Our starting design is a helical minibinder of 78 residues, set against a bacterial acyl carrier protein. Every structure and every change in binding described here is computed, not measured.

The target's sequence: MSDSFENEMRDLVSDITEVPADKLIPEADFIDDLDVDSLKAIEIVAAVEKKYRVVIPEEDIPKLRNLAEITSYVNKLRQN

The starting binder's sequence: RRRRRRRTLNLDDEDLDLIVRRAIRAATKLIREASSGRSVPTSTLRFYYDVLEDLADFMPPETAEELEELIEALEGLM

Here is the predicted structure of the unmutated complex.
Amino acid sequence: MSDSFENEMRDLVSDITEVPADKLIPEADFIDDLDVDSLKAIEIVAAVEKKYRVVIPEEDIPKLRNLAEITSYVNKLRQN
Amino acid sequence: RRRRRRRTLNLDDEDLDLIVRRAIRAATKLIREASSGRSVPTSTLRFYYDVLEDLADFMPPETAEELEELIEALEGLM
């Protein structure tokens, strides 16, 4: 039901993008649905890497297009 | 209707520095990989090209020159 890690990520992304948290539906595309540009997308990634102490490969960054994908990606990195 | 009319960065200096360093690191690594014969998708190169183009307008001359060198390298790989 609730996923506290996903909610943590939603709040982080909301703070960076200034998109209201209730608009950050897990499958909403940052660029296409939420008007987030590529500069903001890299800002999200940099903040995620800093907060969770992970490294996201450069070729994967453009693929992380929604909250669900970035949440799942980071969660997998932390489980290893 | 969404477009980049004029980008004024409303970012703290720390946040801007973080983004710039991350973008430089990413572009440098991808250029090295593509130059060594690894397949790097054009869409990935385009993503970083666009990021660096946007950033260059807000950087001091020395940093802007570094970004423009990376932009030129990316363009040559696309």
């Amino acid at each position: 039901m609730s996923d506290s890690f996903e909610n943590e990520m939603r709040d982080l992304v909301s703070d960076i993008t200034e998109v209201p948290a209730d608009k950050l539906i897990p499958e909403a595309d940052f660029i296409d649905d939420l008007d987030v540009d590529s500069l903001k997308a890299i800002e999200i990634v940099a903040a995620v890497e800093k907060k969770y102490r992970v490294v996201i490969p450069e070729e994967d960054i453009p693929k992380l297009r929604n909250l669900a994908e970035i949440t799942s990606y980071v969660n997998k990195l932390r489980q290893n | 209707r969404r477009r980049r009319r004029r980008r004024t960065l409303n970012l703290d200096d720390e946040d801007l520095d973080l983004i710039v360093r991350r973008a430089i690191r990413a572009a440098t690594k991808l250029i090295r990989e593509a130059s060594s014969g690894r397949s790097v998708p054009t869409s990935t190169l385009r993503f970083y090209y666009d990021v660096l183009e946007d950033l260059a307008d807000f950087m001091p001359p020395e940093t802007a020159e570094e970004l423009e060198e990376l932009i030129e390298a990316l363009e040559g790989l696309m």

Two binder helices lie across the target. On helix 2, F47 rests against target S38, A41, I61 and P62, while Y48 touches target P62 and E58 and hydrogen-bonds to the latter's backbone. Binder V51 and L55 both meet target L39. On helix 1, I19 leans on target E43, R22 forms salt bridges with target E49 and E58, and K29 also pairs with that E58. From the binder's opening loop, R7 reaches target D37.

How would R22L and F47M change the interaction with the target? They likely wouldn't change it, by the prediction. Binder position 22 trades its salt bridges and a hydrogen bond to the backbone of target I56 for nonpolar contact with target I42 and A46. Methionine at 47 keeps target I61 and P62 and exchanges S38 and A41 for I42. New packing may offset the losses, and the starting design remains the incumbent, our best so far.

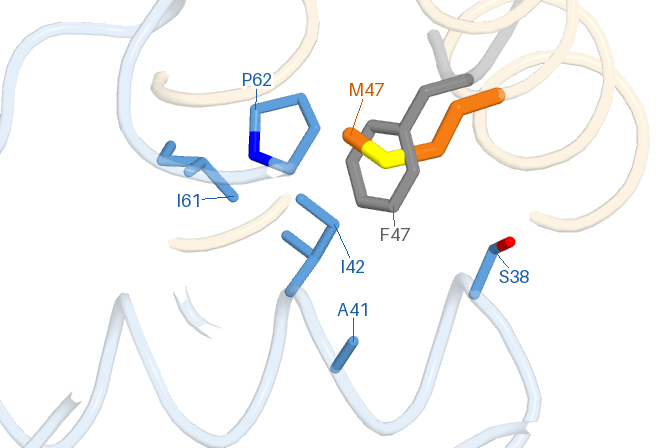
F47M, with the old side chain gray, the new one orange, and target S38, A41, I42, I61 and P62 blue. Only one of the repeated predictions is pictured each time, with dashes for its possible hydrogen bonds; the text counts only contacts that most of the models share.

How do R2N and Y48F change affinity? They probably leave the computed affinity unchanged, so the incumbent stays. Binder position 2 has no lasting contact either way. Phenylalanine at 48 lacks the hydroxyl for the hydrogen bond to target E58, but its ring lies against target I42, E58 and I61. Here the ring seems to matter more than the bond.

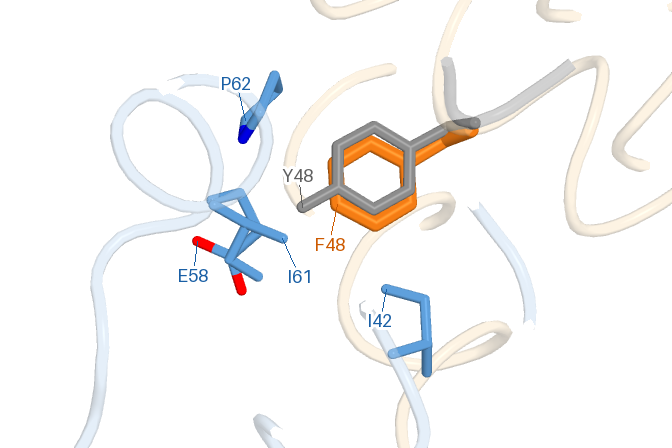
Y48F beside target I42, E58, I61 and P62.

How would you describe the impact of R25I and E33G on binding? Negligible, the prediction says, and neither swap is kept. Binder R25 only grazes target E58, and isoleucine finds no regular partner. Glycine at 33 removes a negative charge near target E59, which should ease repulsion, yet the pair brings no net benefit.

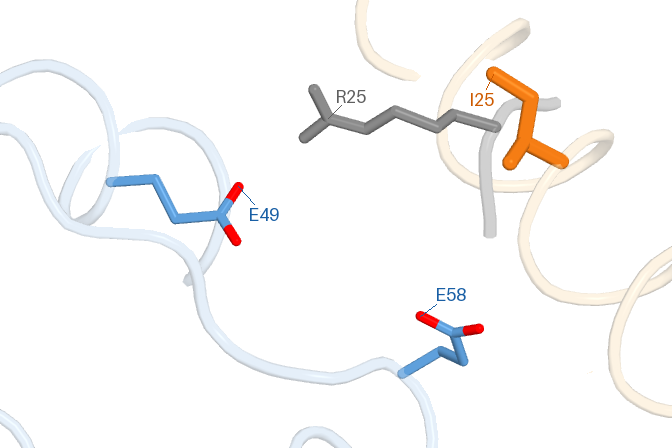
R25I with target E49 and E58.

Do R22N and R25K bring about stronger binding than the incumbent's? No, modelled binding about matches it, and the incumbent holds. Neither new side chain keeps hold of the target, so the links to target E49, I56 and E58 from these positions disappear. Elsewhere, binder N10 gains a hydrogen bond to target E18 and binder T44 settles against target P62, perhaps making up the difference.

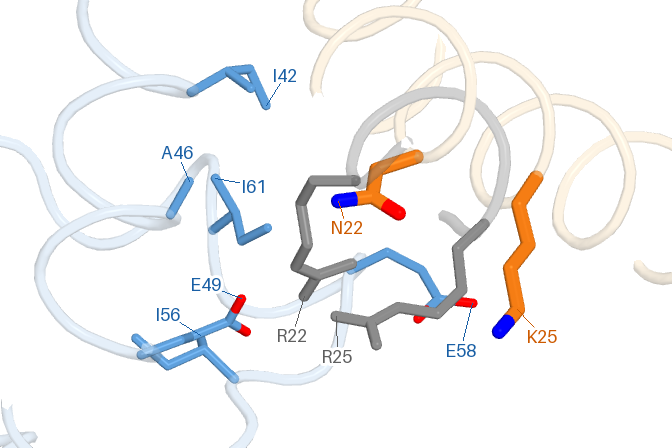
R22N and R25K with target I42, A46, E49, I56, E58 and I61.

What would F47Q and Y48S do to the interaction? They are predicted to weaken it severely, and both are dropped. The two rings that cover target A41, I61 and P62 give way to smaller, polar side chains. The variant cannot be placed reliably on the target, so its contacts are unknown, but lost hydrophobic packing is a reasonable inference.

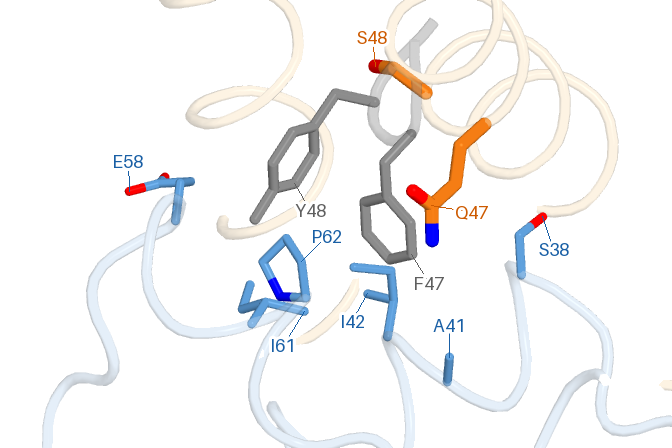
F47Q and Y48S with target S38, A41, I42, E58, I61 and P62.

What happens to affinity with Y48S and L55R? The computed affinity falls steeply, leaving the incumbent in place. Serine removes the ring beside target E58 and P62, and arginine puts a charge where the binder's leucine meets target L39. Again no dependable bound arrangement emerges, and either swap, or both, could be responsible.

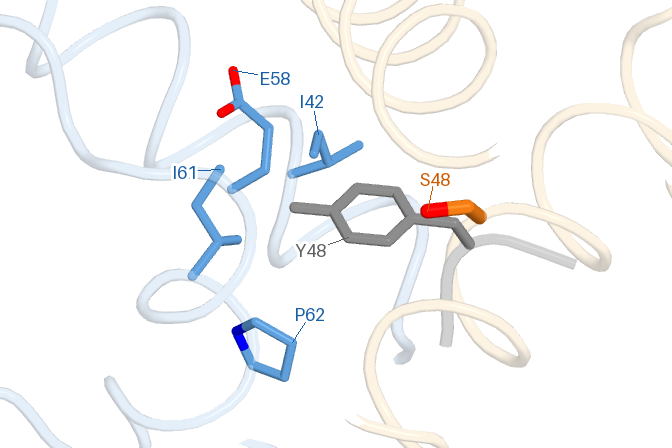
Y48S, with the variant laid onto the earlier design's pose, beside target I42, E58, I61 and P62.

What impact would you expect from R2P and A26G? A negligible one on predicted binding, so nothing is carried forward. Proline at binder position 2 is as uninvolved with the target as the arginine it replaces. Glycine at 26 gives up the methyl group that rests on target E58 and now only brushes that residue, suggesting that this small contact contributes little.

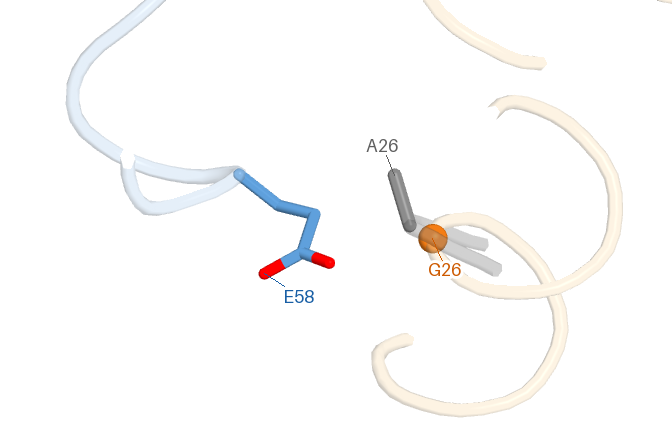
A26G next to target E58.

Does the binder hold on more tightly with L9A and L30Q? No, it is expected to bind much like the incumbent, which stays. Alanine at 9 loses a glancing contact with target L39. At 30, a leucine that skims target E59 becomes a glutamine lying against target E58. Both look like minor adjustments at the rim of the interface.

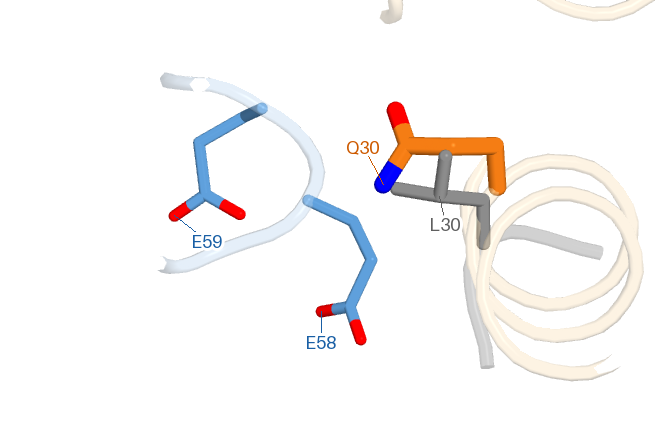
L30Q with target E58 and E59.

How would I19K and Y48N alter the interaction? They would weaken it greatly, according to the prediction, and are discarded. Binder I19 rests on target E43, so lysine might seem a natural partner, but the nonpolar target residues L39 and I42 are also nearby. With no trustworthy placement, we cannot inspect the new contacts. Notice, though, that every step so far that removes the ring at binder position 48 fares badly, each with a different accompanying swap.

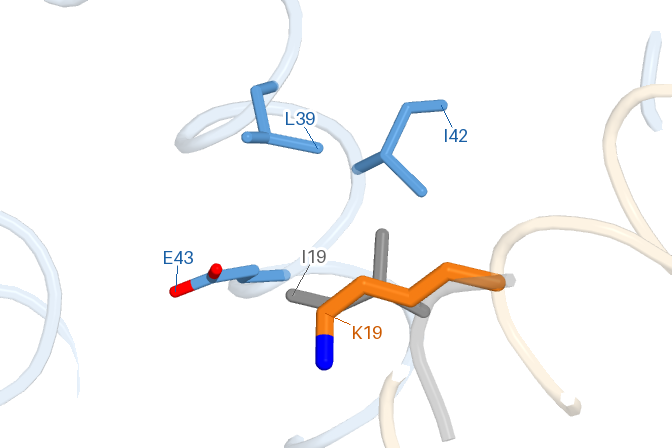
I19K near target L39, I42 and E43.

How do L9Q and L18D affect affinity? They probably leave the modelled affinity where it is, and the incumbent stands. Binder position 9 loses its faint touch on target L39, and position 18 lets go of target A46. Binder F58 meanwhile comes to lie on target L39, which may compensate. Neither leucine appears essential.

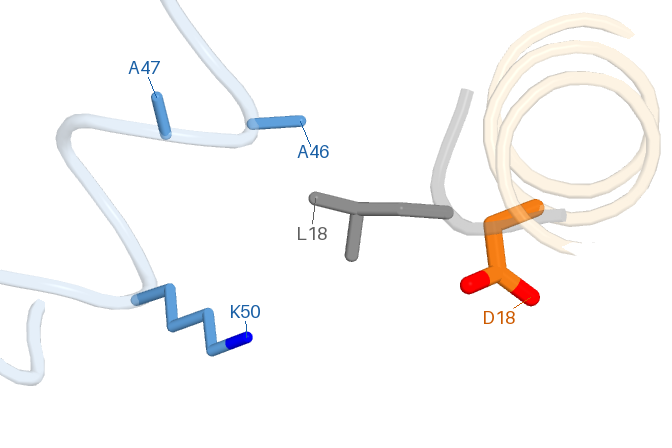
L18D with target A46, A47 and K50.

How would you rate the effect of R22N and R25Y on binding? Most likely negligible, as computed, and neither is adopted. Asparagine again forfeits the salt bridges to target E49 and E58 and the hydrogen bond to target I56. Tyrosine at 25 merely grazes target E58, as the arginine does, while binder K29 gains packing there. For all its contacts, binder R22 seems replaceable.

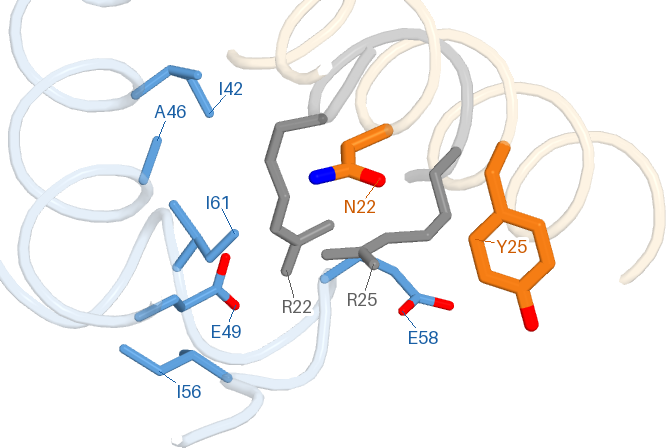
R22N and R25Y with target I42, A46, E49, I56, E58 and I61.

Do R22K and T44D give stronger binding than the incumbent's? Yes, stronger binding is predicted, and this variant becomes the incumbent. Lysine at 22 keeps the salt bridge to target E49 and the hydrogen bond to target I56, and lies against target E58 without pairing with its charge. Aspartate at 44 sits on target P62, where threonine only skims P62 and E59. That closer fit may help, but this step cannot divide the credit between the swaps.

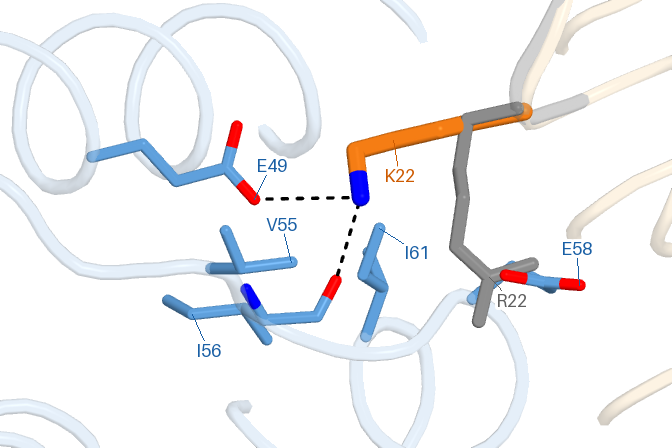
R22K, with the old binder laid onto the new pose, beside target E49, V55, I56, E58 and I61.

How would D44W and Y48F change the interaction? They would weaken the modelled interaction sharply, so the incumbent stays. Tryptophan reaches target I31 and R65 as well as P62, while phenylalanine loses the hydrogen bond to target E58. Binder F47 gains target I42 but comes off I61 and P62, and binder L11 leaves target E43. Since Y48F is tolerated in the starting design, suspicion falls on the bulky tryptophan disturbing the fit, though the hydroxyl may matter more in this setting.

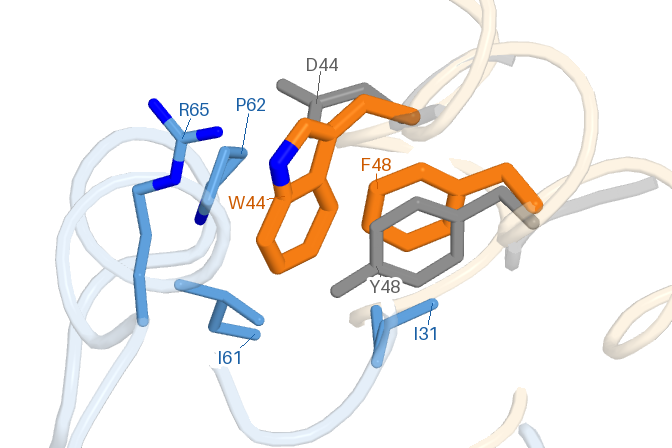
D44W and Y48F, with the old binder laid onto the new pose, beside target I31, I61, P62 and R65.

How do A26G and R46E change affinity? They probably raise it, by the prediction, and both join the incumbent. Glycine again loosens the contact with target E58, and binder position 46 has no steady partner before or after. Binder L30 gains contact with target E59, while binder I19 loses target I42 and A46, and binder K22 loses its hydrogen bond to target I56. These contacts do not explain the gain.

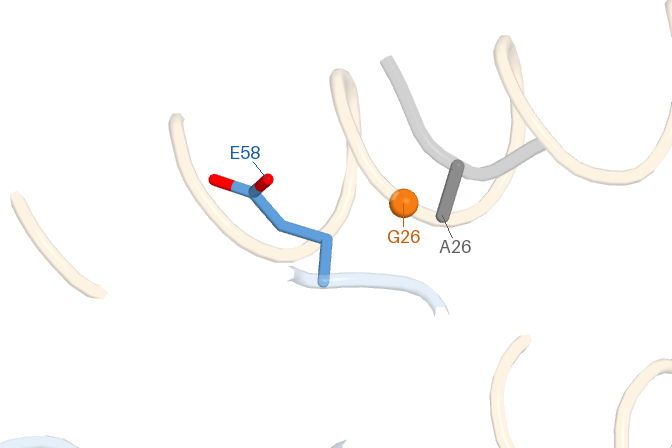
A26G beside target E58.

What is the impact of R7N and F47H on binding? Strongly negative, as modelled, and the incumbent holds. Asparagine at 7 gives up the salt bridge to target D37. Histidine at 47 retains target S38 and P62 but loses I31, A41 and I61, so this smaller, more polar ring seems a poor match for the nonpolar patch. Both losses may count, and a new salt bridge from binder K22 to target E58 does not rescue the variant.

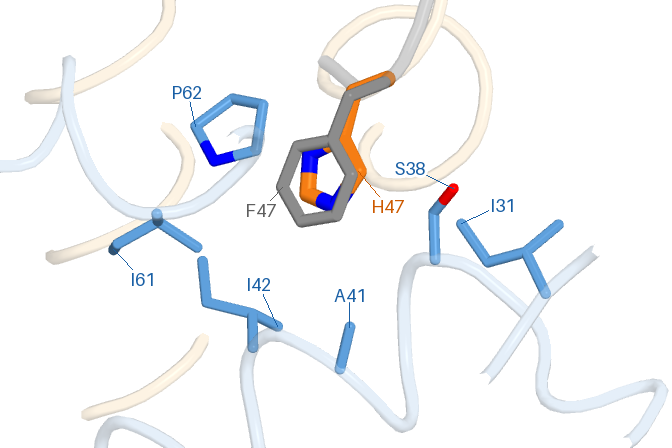
F47H with target I31, S38, A41, I42, I61 and P62.

Do I19L and V51A bring tighter binding than the incumbent's? Yes, computed binding strengthens, and both swaps are carried forward. Leucine at 19 adds target L39 and I42 to the contact with E43. Alanine at 51 withdraws from those same two target residues and keeps only S38. Binder K22 and F47 also gain target I42, and the backbone of F47 hydrogen-bonds to target S38. Perhaps the smaller residue lets helix 2 settle closer while leucine covers the vacated surface, but neither swap is tested alone.

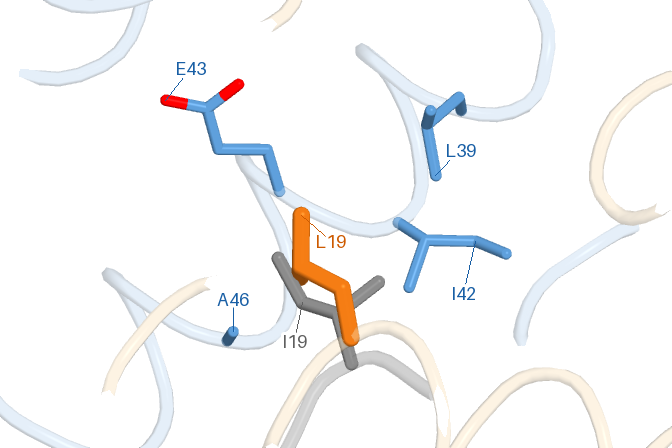
I19L with target L39, I42, E43 and A46.

What would D13E and E72R do to the interaction? They are expected to leave it much the same, and the incumbent remains. Binder position 13, on helix 1, and position 72, on helix 3, make no lasting contact with the target in either form, which may be why even a charge reversal passes unnoticed.

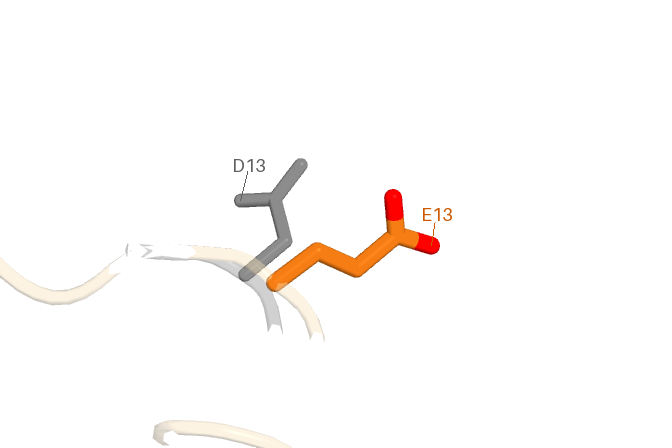
D13E, with no target residue close enough to be drawn.

Where does affinity go with L30K and D44A? Down, the prediction says, so they are set aside. Lysine at 30 lies against target E59 just as leucine does, without forming a salt bridge. In the incumbent, binder D44 by now pairs with target K63 as well as touching P62, and alanine keeps only the P62 contact. The lost charge pair is a plausible cause, although the lysine may share the blame.

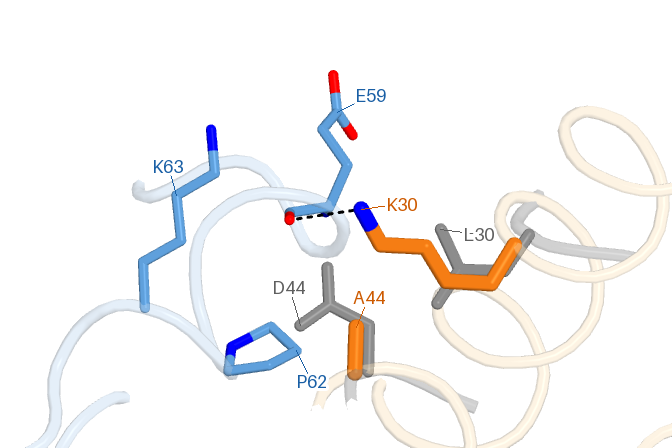
D44A and L30K with target E59, P62 and K63.

How would you describe the impact of L19F and P41E? Heavily negative for predicted binding, and neither is kept. Phenylalanine meets the same target residues as leucine, L39, I42 and E43, while binder position 41 only brushes target K63 either way. Helix 1 contacts shift, however: K22 leaves target I42 and A46 for closer contact with E49 and I56, L30 loses target E59, and D15 gains a salt bridge to target K50. The larger ring may be nudging the helix aside, or losing proline may unsettle the binder's loop.

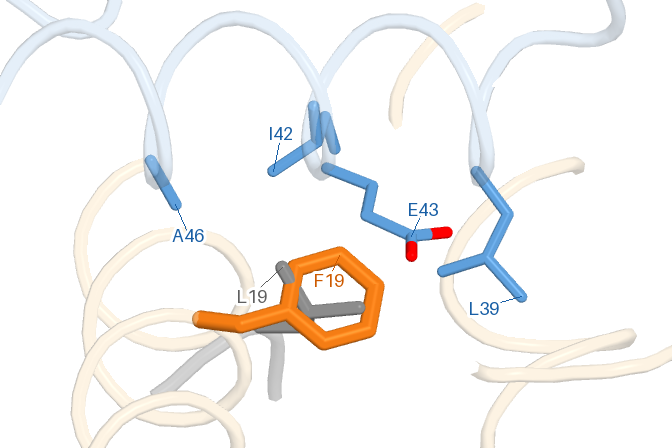
L19F with target L39, I42, E43 and A46.

The best design overall therefore carries I19L, R22K, A26G, T44D, R46E and V51A. It is predicted to bind far better than the starting design, and its interface is modelled with confidence.

Its sequence: RRRRRRRTLNLDDEDLDLLVRKAIRGATKLIREASSGRSVPTSDLEFYYDALEDLADFMPPETAEELEELIEALEGLM

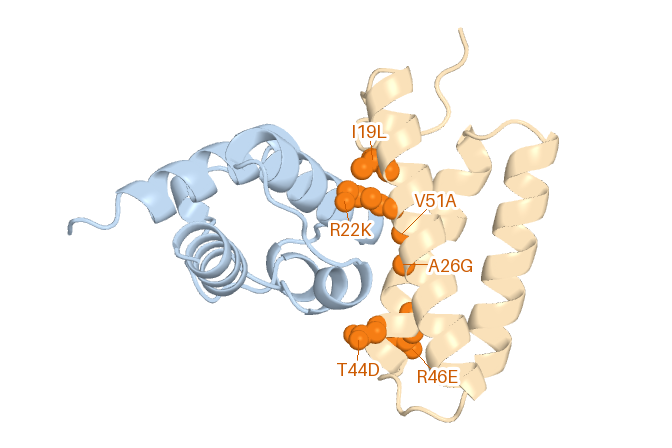
The whole final complex, with the target pale blue, the binder pale orange and the side chains that differ from the start as orange spheres.

So what does this target want from a binder? The predictions favor large, mostly hydrophobic side chains at binder positions 47 and 48, covering the patch around target I42, I61 and P62. Phenylalanine and tyrosine serve in the best design, and methionine at 47 or phenylalanine at 48 is tolerated in the starting one. Beside them, the predictions favor leucine at binder position 19, over target L39 and I42, together with a small alanine at binder position 51, with binder L55 retained against target L39.

Around that core, the favored design pairs binder D44 with target K63, and binder K22, R25 and K29 with target E49, E58 and E59 respectively, although positions 22 and 25 accept several replacements in the starting design. It also carries G26 and E46, whose joint benefit has no clear structural explanation.

Because the swaps all come in pairs, what to avoid is an inference. The predictions disfavor designs with smaller polar residues at binder positions 47 or 48, lysine or phenylalanine at 19, and tryptophan or alanine in place of the aspartate at 44.